The target was the ubiquitin-conjugating enzyme E2 from Catovirus.

Target sequence (residues cited without a prefix): MIPRNIQLIDELEESMKGKYGEVSFGVLDNDITLTNWQGSIITNKGDIIEFTFVCEMNYPMTPPKITFNINNQNNYITKICLNDGTLKNDVKEKLDWKSNHTIGEYLTRIKRMIDN

Starting antibody Fv (heavy chain H: and light chain L:, each numbered sequentially): VH: QVQLQQSDAELVKPGASVKISCKASGYNLTFLSIHWVKQKPEQGLEWIGYINPFNGNAKYNEKFKGKATLTADKSSSTAYMQLNSLTSEDSAVYFCKMSILRYWGQGTTLTVSS VL: DIVMTQSQKFMSTSLGNRVSVTCKASQNINDYLAWFQQKPGQSPKTLIYSAKYRASGVPDRFTGSGSGTDFTLTINNVQSEDLAEYFCQQAYSSPLTFGGGTKLEIK

Predicted complex (target, then binder):
Amino acid sequence: MIPRNIQLIDELEESMKGKYGEVSFGVLDNDITLTNWQGSIITNKGDIIEFTFVCEMNYPMTPPKITFNINNQNNYITKICLNDGTLKNDVKEKLDWKSNHTIGEYLTRIKRMIDN
Amino acid sequence: QVQLQQSDAELVKPGASVKISCKASGYNLTFLSIHWVKQKPEQGLEWIGYINPFNGNAKYNEKFKGKATLTADKSSSTAYMQLNSLTSEDSAVYFCKMSILRYWGQGTTLTVSS
Amino acid sequence: DIVMTQSQKFMSTSLGNRVSVTCKASQNINDYLAWFQQKPGQSPKTLIYSAKYRASGVPDRFTGSGSGTDFTLTINNVQSEDLAEYFCQQAYSSPLTFGGGTKLEIK
């Protein structure tokens, strides 16, 4: 089993390398616990969707807990999230997080749902 | 509108140093890396490195360690690449790119001439 | 270092045709591959991420496929504006490396 923080540093490096294209993420406010994160998704139309997420202490057993910035008034978001910016339950069920998944893959699947 | 604007072309003498800038507008660099790429005519593309916005450290292609120094100024959304001890082998077009965008900077032509 | 090989340096085709640009990695890179387009006199732009995902604003006639060591960029219904050089790049391990490029000419 890879320790949580080693896995999270590795995933941060993958984002820095640009693997996920129009999905990117990084640590929020230099949080050394690697718990609080921020990210962006660029839609097919070029709009920028901003969000934060929390990686709990048992990550990767639980998925990143995402909160979208709904102040941007982005119509794309309403089909995947609730009024508080969190993902709808049926969206979480379709994503079906597993402990061998990665943040970047998870966010990429969300981008595809936003774009479709 | 998101853009990457690079500094103007440079004509310099061997042995000098140059600092090329890459300013992002319409987007925040707080958590994004900027990559730098070298292109010589007829020789393709070489990756130089990127800067990690979390800890401020750069990752370099070993070929460019000692040649290139990458920095960033988050308050101005500007990344920099300094090239030292210039020779004619450093004459090239240098591009910056964000990890997240399809667009690259417009390129900065460096000519090292005696 | 991972060597990226684009064995086709030049390709020529006609409008409306389908062309395939290939890229081979010297070792398994999973799907950590991007495709770039550089038109004459212009800077590159990214077409494809993670082997198969189109960047925003890229026409759907561009498709990417492959994994492991063998990758293909396919251009369907080639248009005059597709005159460009096409590069692959791996992001699996440092140093990140590019293929040598494939120049597409349109008759």
């Amino acid at each position: 089993m890879i320790p949580r923080n080693i896995q999270l540093i590795d995933e941060l490096e993958e984002s820095m390398k640009g693997k996920y294209g129009e999905v990117s993420f990084g640590v929020l406010d230099n949080d050394i616990t690697l718990t609080n994160w921020q990210g962006s998704i660029i839609t097919n139309k070029g709009d920028i969707i901003e969000f934060t997420f929390v990686c709990e202490m048992n990550y990767p057993m639980t998925p990143p807990k995402i909160t979208f910035n709904i102040n941007n008034q982005n119509n794309y978001i309403t089909k995947i999230c609730l009024n508080d910016g969190t993902l709808k339950n049926d969206v979480k069920e379709k994503l079906d997080w597993k402990s061998n998944h990665t943040i970047g893959e998870y966010l990429t699947r969300i981008k595809r749902m936003i774009d479709n | 509108q998101v853009q990457l604007q690079q500094s103007d072309a440079e004509l310099v003498k061997p042995g000098a140093s140059v600092k090329i800038s890459c300013k992002a507008s319409g987007y925040n660099l707080t958590f994004l890396s900027i990559h730098w790429v070298k292109q010589k005519p007829e020789q393709g593309l070489e990756w130089i490195g990127y800067i990690n916005p979390f800890n401020g450290n750069a990752k370099y292609n070993e070929k460019f360690k000692g040649k290139a120094t990458l920095t960033a100024d988050k308050s101005s959304s500007t990344a920099y690449m300094q090239l030292n001890s210039l020779t004619s082998e450093d004459s090239a077009v240098y591009f910056c790119k964000m990890s997240i965008l399809r667009y690259w900077g417009q390129g900065t032509t460096l000519t090292v001439s005696s | 270092d991972i060597v990226m090989t684009q064995s086709q340096k030049f390709m020529s085709t006609s409008l409306g045709n389908r062309v395939s640009v290939t890229c081979k990695a010297s070792q398994n890179i999973n799907d950590y591959l991007a495709w770039f387009q550089q038109k004459p006199g212009q800077s590159p732009k990214t077409l494809i991420y993670s082997a198969k995902y189109r960047a925003s604003g890229v026409p759907d006639r561009f498709t990417g496929s492959g994994s492991g060591t063998d990758f293909t960029l396919t251009i369907n219904n080639v248009q005059s504006e597709d005159l460009a050089e096409y590069f692959c790049q791996q992001a699996y391990s440092s140093p990140l490396t590019f293929g040598g490029g494939t120049k597409l000419e349109i008759k």

Nothing was measured experimentally; all structures and effects on binding are computational predictions.

The first step put glycine in place of L:Ser50 in CDR-L2 and arginine in place of L:Tyr92 in CDR-L3. The predicted effect was strongly negative. The original residues had only grazed Lys19 and Lys17, respectively, and the variant could not be placed reliably on the target. Arginine may have been repelled by these lysines, but its effect could not be separated from that of glycine. The starting antibody remained the working design.

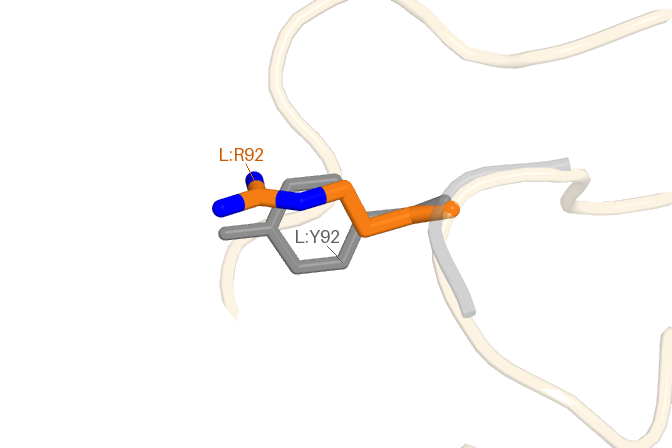
Arginine in place of L:Tyr92, with no target residue near enough to draw; close-ups show old side chains in gray, new ones in orange and target residues in blue. These views use one predicted model apiece and draw its polar contacts as dashes; a bond that most other predictions lack is treated as absent in the text.

Proline in place of H:Ile100, in CDR-H3, had an essentially neutral predicted effect. Proline preserved isoleucine's packing against Ser24 and Ile42 and also reached Glu22. This patch of strand apparently accepted another nonpolar shape, but the mutation was not retained.

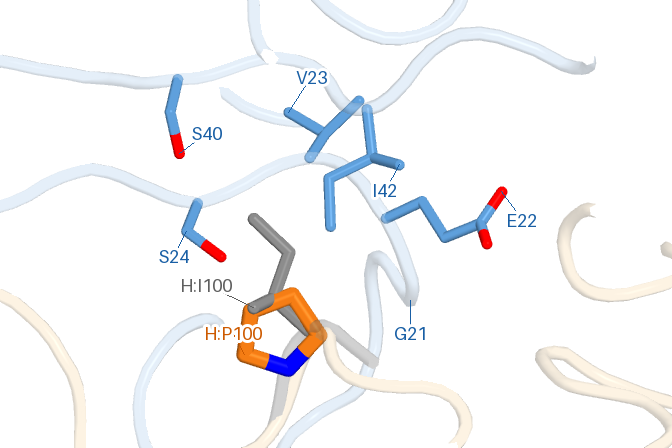
Proline in place of H:Ile100, with Glu22, Ser24 and Ile42.

With leucine in place of L:Tyr32, in CDR-L1, the predicted effect was large and negative. Tyrosine had rested against Lys19, and the variant had no dependable binding pose. An aromatic ring can support a lysine's long side chain and interact with its charge, which leucine probably could not reproduce.

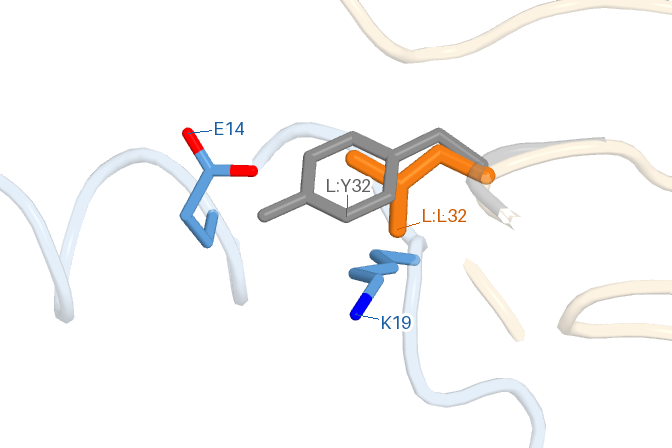
Leucine in place of L:Tyr32, with Glu14 and Lys19.

The next step, glycine in place of L:Asp31 in the same loop, gave a negative predicted effect. Aspartate had made no consistent target contact, and the variant's placement was uncertain, so contacts did not explain the result. Loss of a negative charge near Lys19 or a looser loop were possible causes.

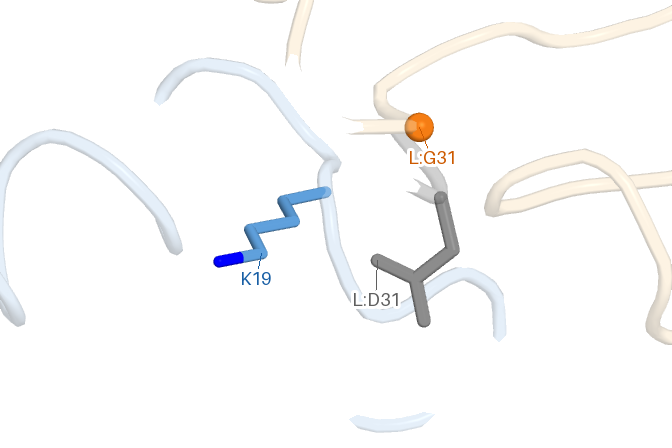
Glycine in place of L:Asp31, with Lys19.

Isoleucine in place of H:Tyr50, in CDR-H2, was combined with glutamine in place of L:Tyr92. The predicted effect was negative. H:Tyr50 had hydrogen-bonded to Glu13 and lain against Met16 on a target helix, whereas L:Tyr92 had only brushed Lys17. No reliable pose emerged. Isoleucine could not supply that hydrogen bond, although either mutation might have been responsible.

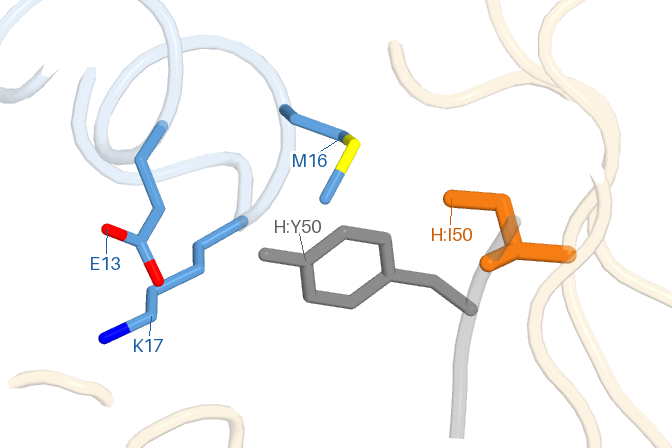
Isoleucine in place of H:Tyr50, with Glu13, Met16 and Lys17.

Another step introduced isoleucine in place of both H:Leu101, in CDR-H3, and the framework residue L:Tyr49. Together they had a strongly negative predicted effect. H:Leu101 had lacked a persistent contact, while L:Tyr49 had covered Gly21 and Glu22 in a target loop. The variant's position was unresolved. Branching close to the backbone may have fitted poorly at either site.

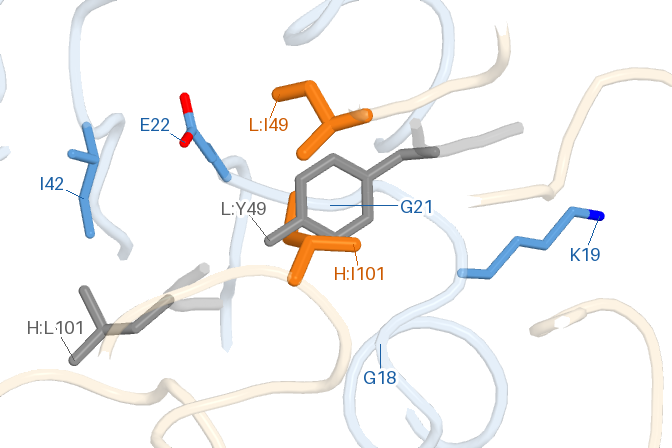
Isoleucine in place of L:Tyr49 and H:Leu101, with Gly21, Glu22 and Ile42.

Leucine in place of H:Ile100 left the prediction about unchanged. It maintained the contacts with Ser24 and Ile42 and added Glu22 and Val23, while L:Tyr49 gained contact with Tyr20. As with proline, broader contact brought no advantage, and isoleucine stayed.

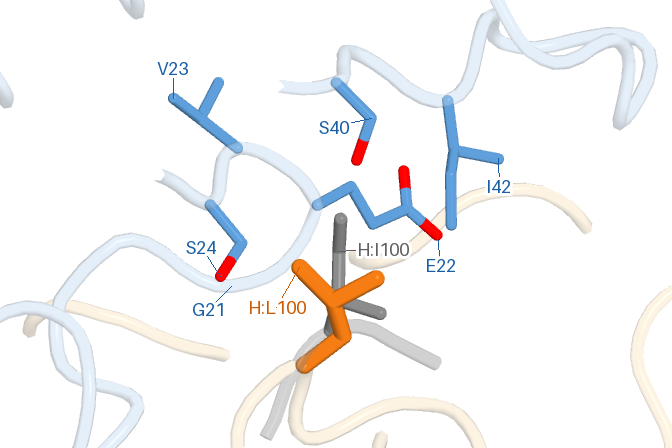
Leucine in place of H:Ile100, with Glu22, Val23, Ser24 and Ile42.

Tyrosine in place of H:Phe31, in CDR-H1, was paired with lysine in place of L:Ala55, in CDR-L2. A large negative effect was predicted. Phenylalanine had lain across Phe25, Gly26, Gln38 and Gly39, and alanine had just reached Glu22. The variant had no trustworthy pose. Either the added hydroxyl or the much longer lysine could have crowded the interface.

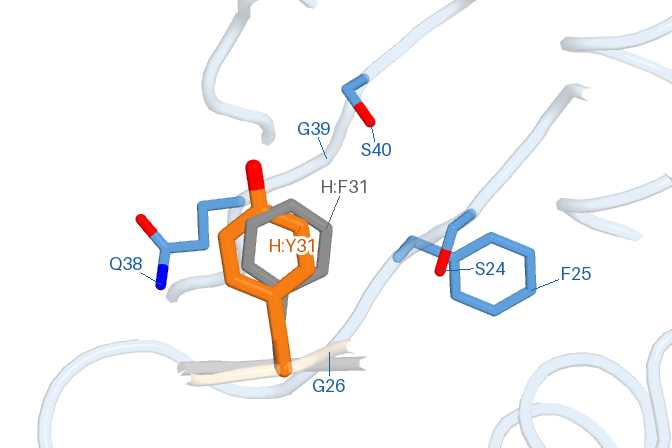
Tyrosine in place of H:Phe31, with Phe25, Gly26, Gln38 and Gly39.

For leucine in place of L:Tyr49, the predicted effect was roughly neutral. The antibody nevertheless adopted a different pose, in which leucine only skimmed Ile9 and the contacts with Gly21 and Glu22 were gone. The result therefore did not show that leucine could do tyrosine's job at the original site, and it was not carried forward.

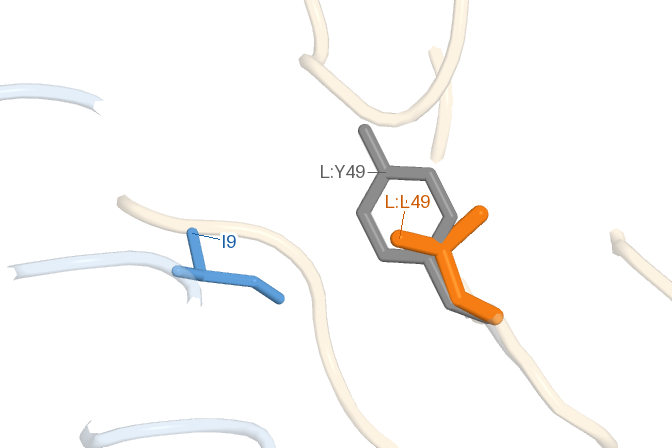
Leucine in place of L:Tyr49, with Ile9 and the old binder overlaid on the new pose.

Asparagine in place of L:Ser56, in CDR-L2, produced a negative predicted effect. Serine had hydrogen-bonded to Glu22 through both its backbone and its side chain, and had sat against Asn44. The variant could not be positioned with confidence. Although also polar, the larger amide probably could not match the hydroxyl's geometry.

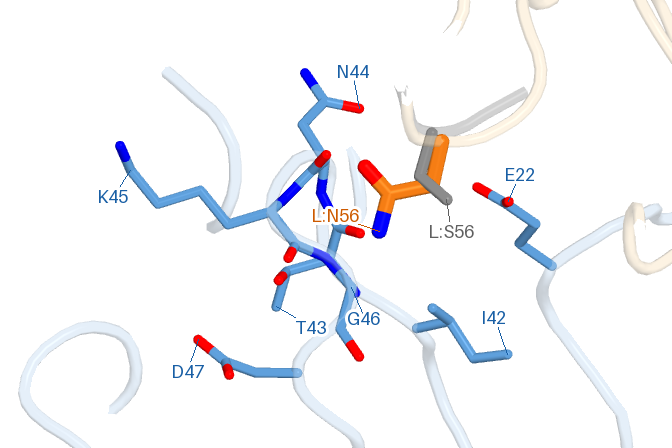
Asparagine in place of L:Ser56, with Glu22 and Asn44.

Serine in place of H:Lys59, in CDR-H2, together with arginine in place of L:Ser56, had a markedly negative predicted effect. H:Lys59 had made only marginal contact with Glu13, whereas L:Ser56 had held Glu22. No convincing pose was obtained. Loss of the L:Ser56 hydroxyl was a plausible cause, but removing a positive charge near Glu13 may also have contributed.

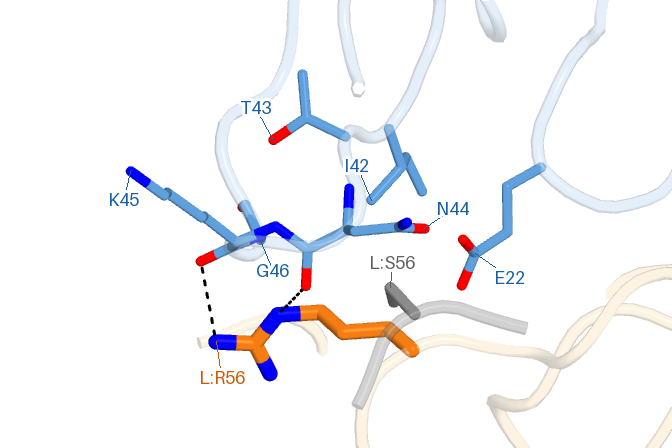
Arginine in place of L:Ser56, with Glu22 and Asn44.

The following step placed tyrosine in place of H:Phe54, in CDR-H2, and threonine in place of L:Ser94, in CDR-L3. The predicted effect was positive. Phenylalanine had contacted Leu12, Val27 and Asn30. Tyrosine kept Val27 and Asn30, exchanged Leu12 for Asp29 and hydrogen-bonded to the Asp29 backbone, suggesting that a hydroxyl suited this polar loop. Threonine lightly touched Lys17, where serine had made no lasting contact. L:Leu96 also gained packing against Lys17, and L:Tyr49 against Tyr20. Neither mutation was tested alone, and both entered the working design.

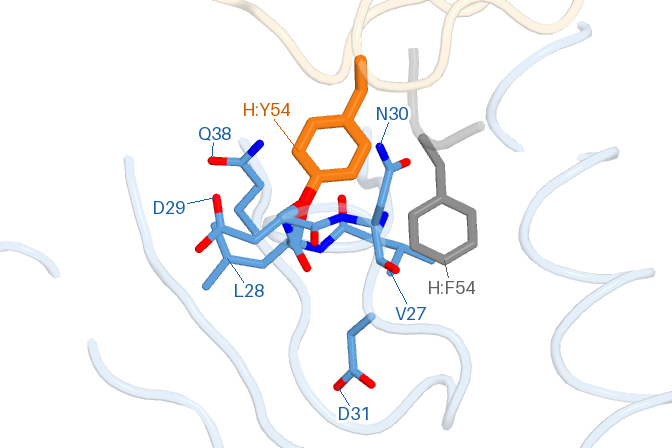
Tyrosine in place of H:Phe54, with Val27, Asp29 and Asn30.

Valine in place of L:Ala91, in CDR-L3, had a positive predicted effect. Alanine had scarcely reached Lys17 and Lys19, whereas valine packed against both, probably filling space beside their hydrocarbon segments. H:Val2 also gained contact with Ile48, although L:Tyr32 lost a hydrogen bond to Lys19. The mutation was kept.

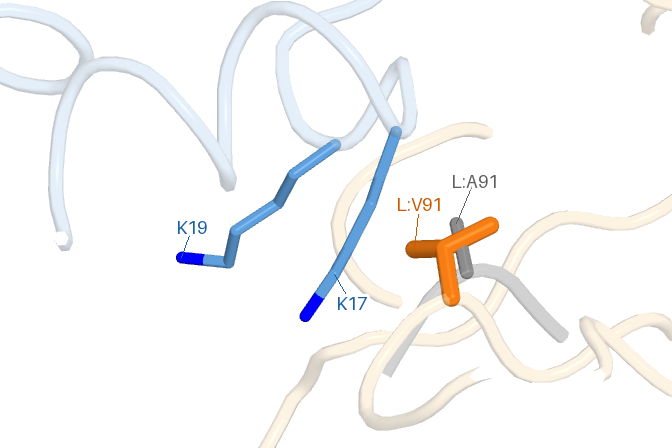
Valine in place of L:Ala91, with Lys17 and Lys19.

With glutamine in place of H:Phe31, the predicted effect was positive. In the working design, phenylalanine had covered Ser24, Phe25 and Gln38 through Ser40. Glutamine packed against Phe25, Gly26 and Gln38, and formed hydrogen bonds from its backbone to Ser24 and from its side chain to the Val27 backbone. An amide apparently suited the exposed backbone of this strand. H:Tyr54 gained packing with Gln38 but lost it with Leu28 and Asp29, and H:Leu32 lost contact with Ser24. Glutamine joined the working design.

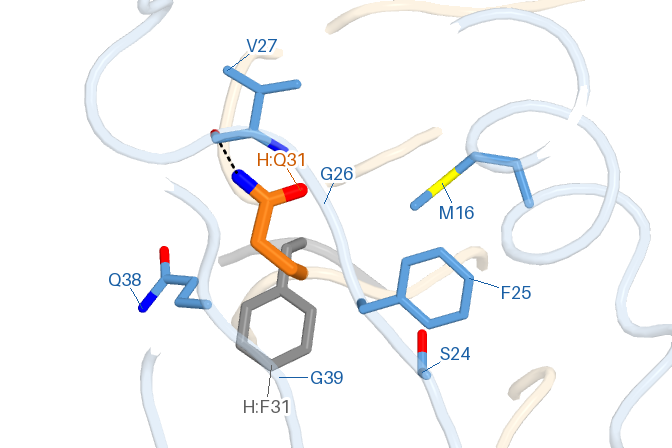
Glutamine in place of H:Phe31, with Ser24, Phe25, Gly26, Val27 and Gln38.

Leucine in place of H:Ile100 was then tested in this new background, where its predicted effect was negative. Isoleucine now spanned Glu22, Val23, Ser24, Ser40 and Ile42, and leucine kept all but Ser40. H:Gln31 shifted toward Gly39 and Ser40, losing Phe25, Gly26 and its hydrogen bond to Val27. The previously neutral mutation thus seemed to become costly by disturbing the glutamine, and it was rejected.

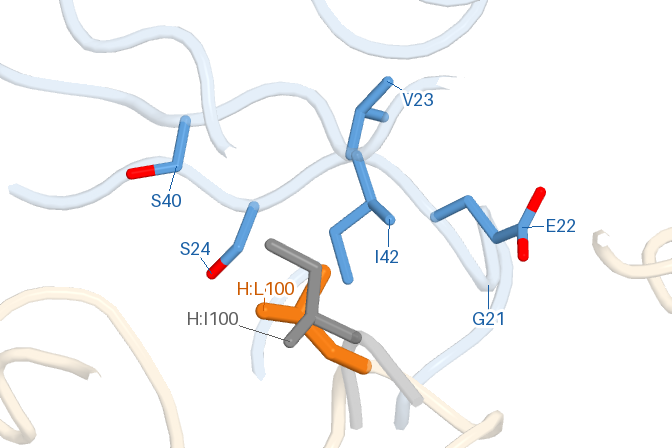
Leucine in place of H:Ile100, with Glu22, Ser24, Ser40 and Ile42.

Arginine in place of L:Ser56, this time alone, gave a negative predicted effect. It preserved the backbone hydrogen bond to Glu22 and lay against Asn44 and Gly46, but lost serine's side-chain hydrogen bonds to Glu22 and Lys111. H:Tyr54 also lost a hydrogen bond to Asp29. Together with the asparagine result, this suggested that a small hydroxyl mattered more here than a charge opposite to that of Glu22. Serine was retained.

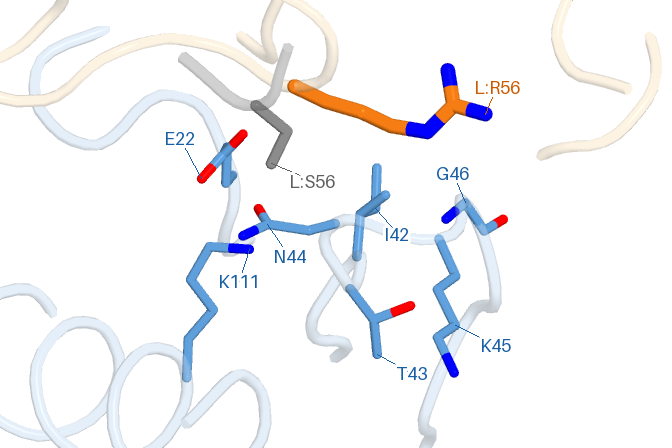
Arginine in place of L:Ser56, with Glu22, Asn44, Gly46 and Lys111.

The predicted effect of methionine in place of H:Gln31 was negative. Methionine contacted only Gln38 and Gly39, without the hydrogen bonds to Ser24 and Val27. L:Ser56 lost its bond to Lys111, and gains elsewhere, including a hydrogen bond from L:Ser50 to Lys19, did not compensate. Since the two side chains are similar in length, glutamine's advantage probably came from its amide.

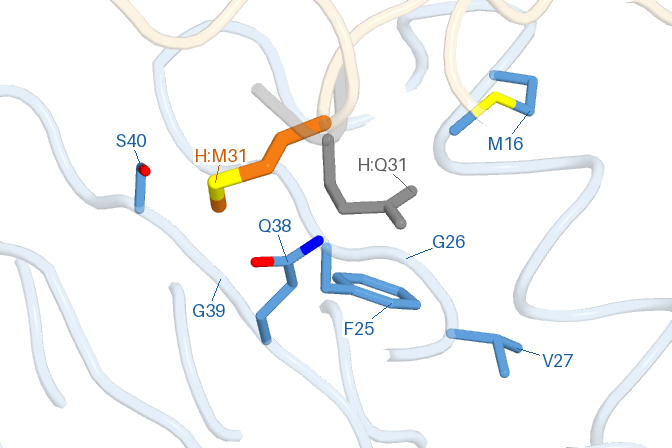
Methionine in place of H:Gln31, with Val27, Gln38 and Gly39.

The best design overall carried H:Gln31, H:Tyr54, L:Val91 and L:Thr94. Its predicted binding was far better than that of the starting antibody, and its interface was modelled with confidence.

Final sequence: VH: QVQLQQSDAELVKPGASVKISCKASGYNLTQLSIHWVKQKPEQGLEWIGYINPYNGNAKYNEKFKGKATLTADKSSSTAYMQLNSLTSEDSAVYFCKMSILRYWGQGTTLTVSS VL: DIVMTQSQKFMSTSLGNRVSVTCKASQNINDYLAWFQQKPGQSPKTLIYSAKYRASGVPDRFTGSGSGTDFTLTINNVQSEDLAEYFCQQVYSTPLTFGGGTKLEIK

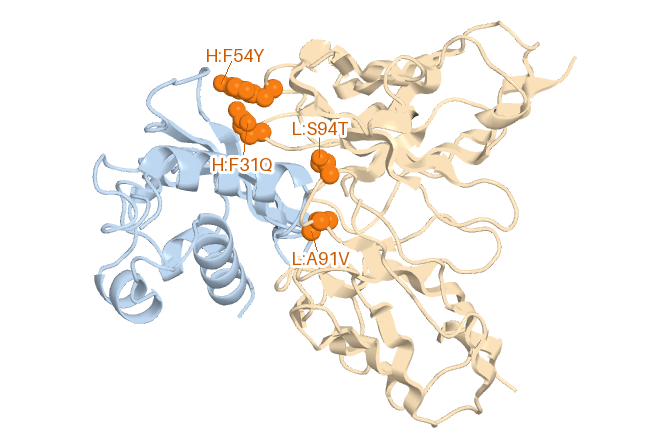
The final complex, with the target in pale blue, the binder in pale orange and the mutated side chains as orange spheres.

Along the target's strands, the predictions favored an amide at H:31 to engage the Val27 backbone, alongside isoleucine at H:100 against Ser24, Ser40 and Ile42. H:Tyr27 bonded to Ser40 and, with H:Val2, covered Ile48. Tyrosine at H:54 supplied hydrogen bonds to Asp29, although its benefit was seen only together with L:Thr94. On the helix, H:Ser33 and H:His35 bonded to the Met16 backbone while H:Tyr50 and H:Asn52 packed against that residue.

Around Lys17 and Lys19, the predictions favored compact nonpolar bulk at L:91, an aromatic ring at L:32 and aspartate at L:31, which formed a salt bridge with Lys19 in the final model despite lying near Glu105. Glu22 and Lys111 were best served by the small hydroxyl of L:Ser56, with L:Tyr49 covering nearby Tyr20 and Gly21. The predictions disfavored larger side chains at L:56, leucine at L:32, glycine at L:31, nonpolar side chains at H:31 and, once H:Gln31 was present, leucine at H:100.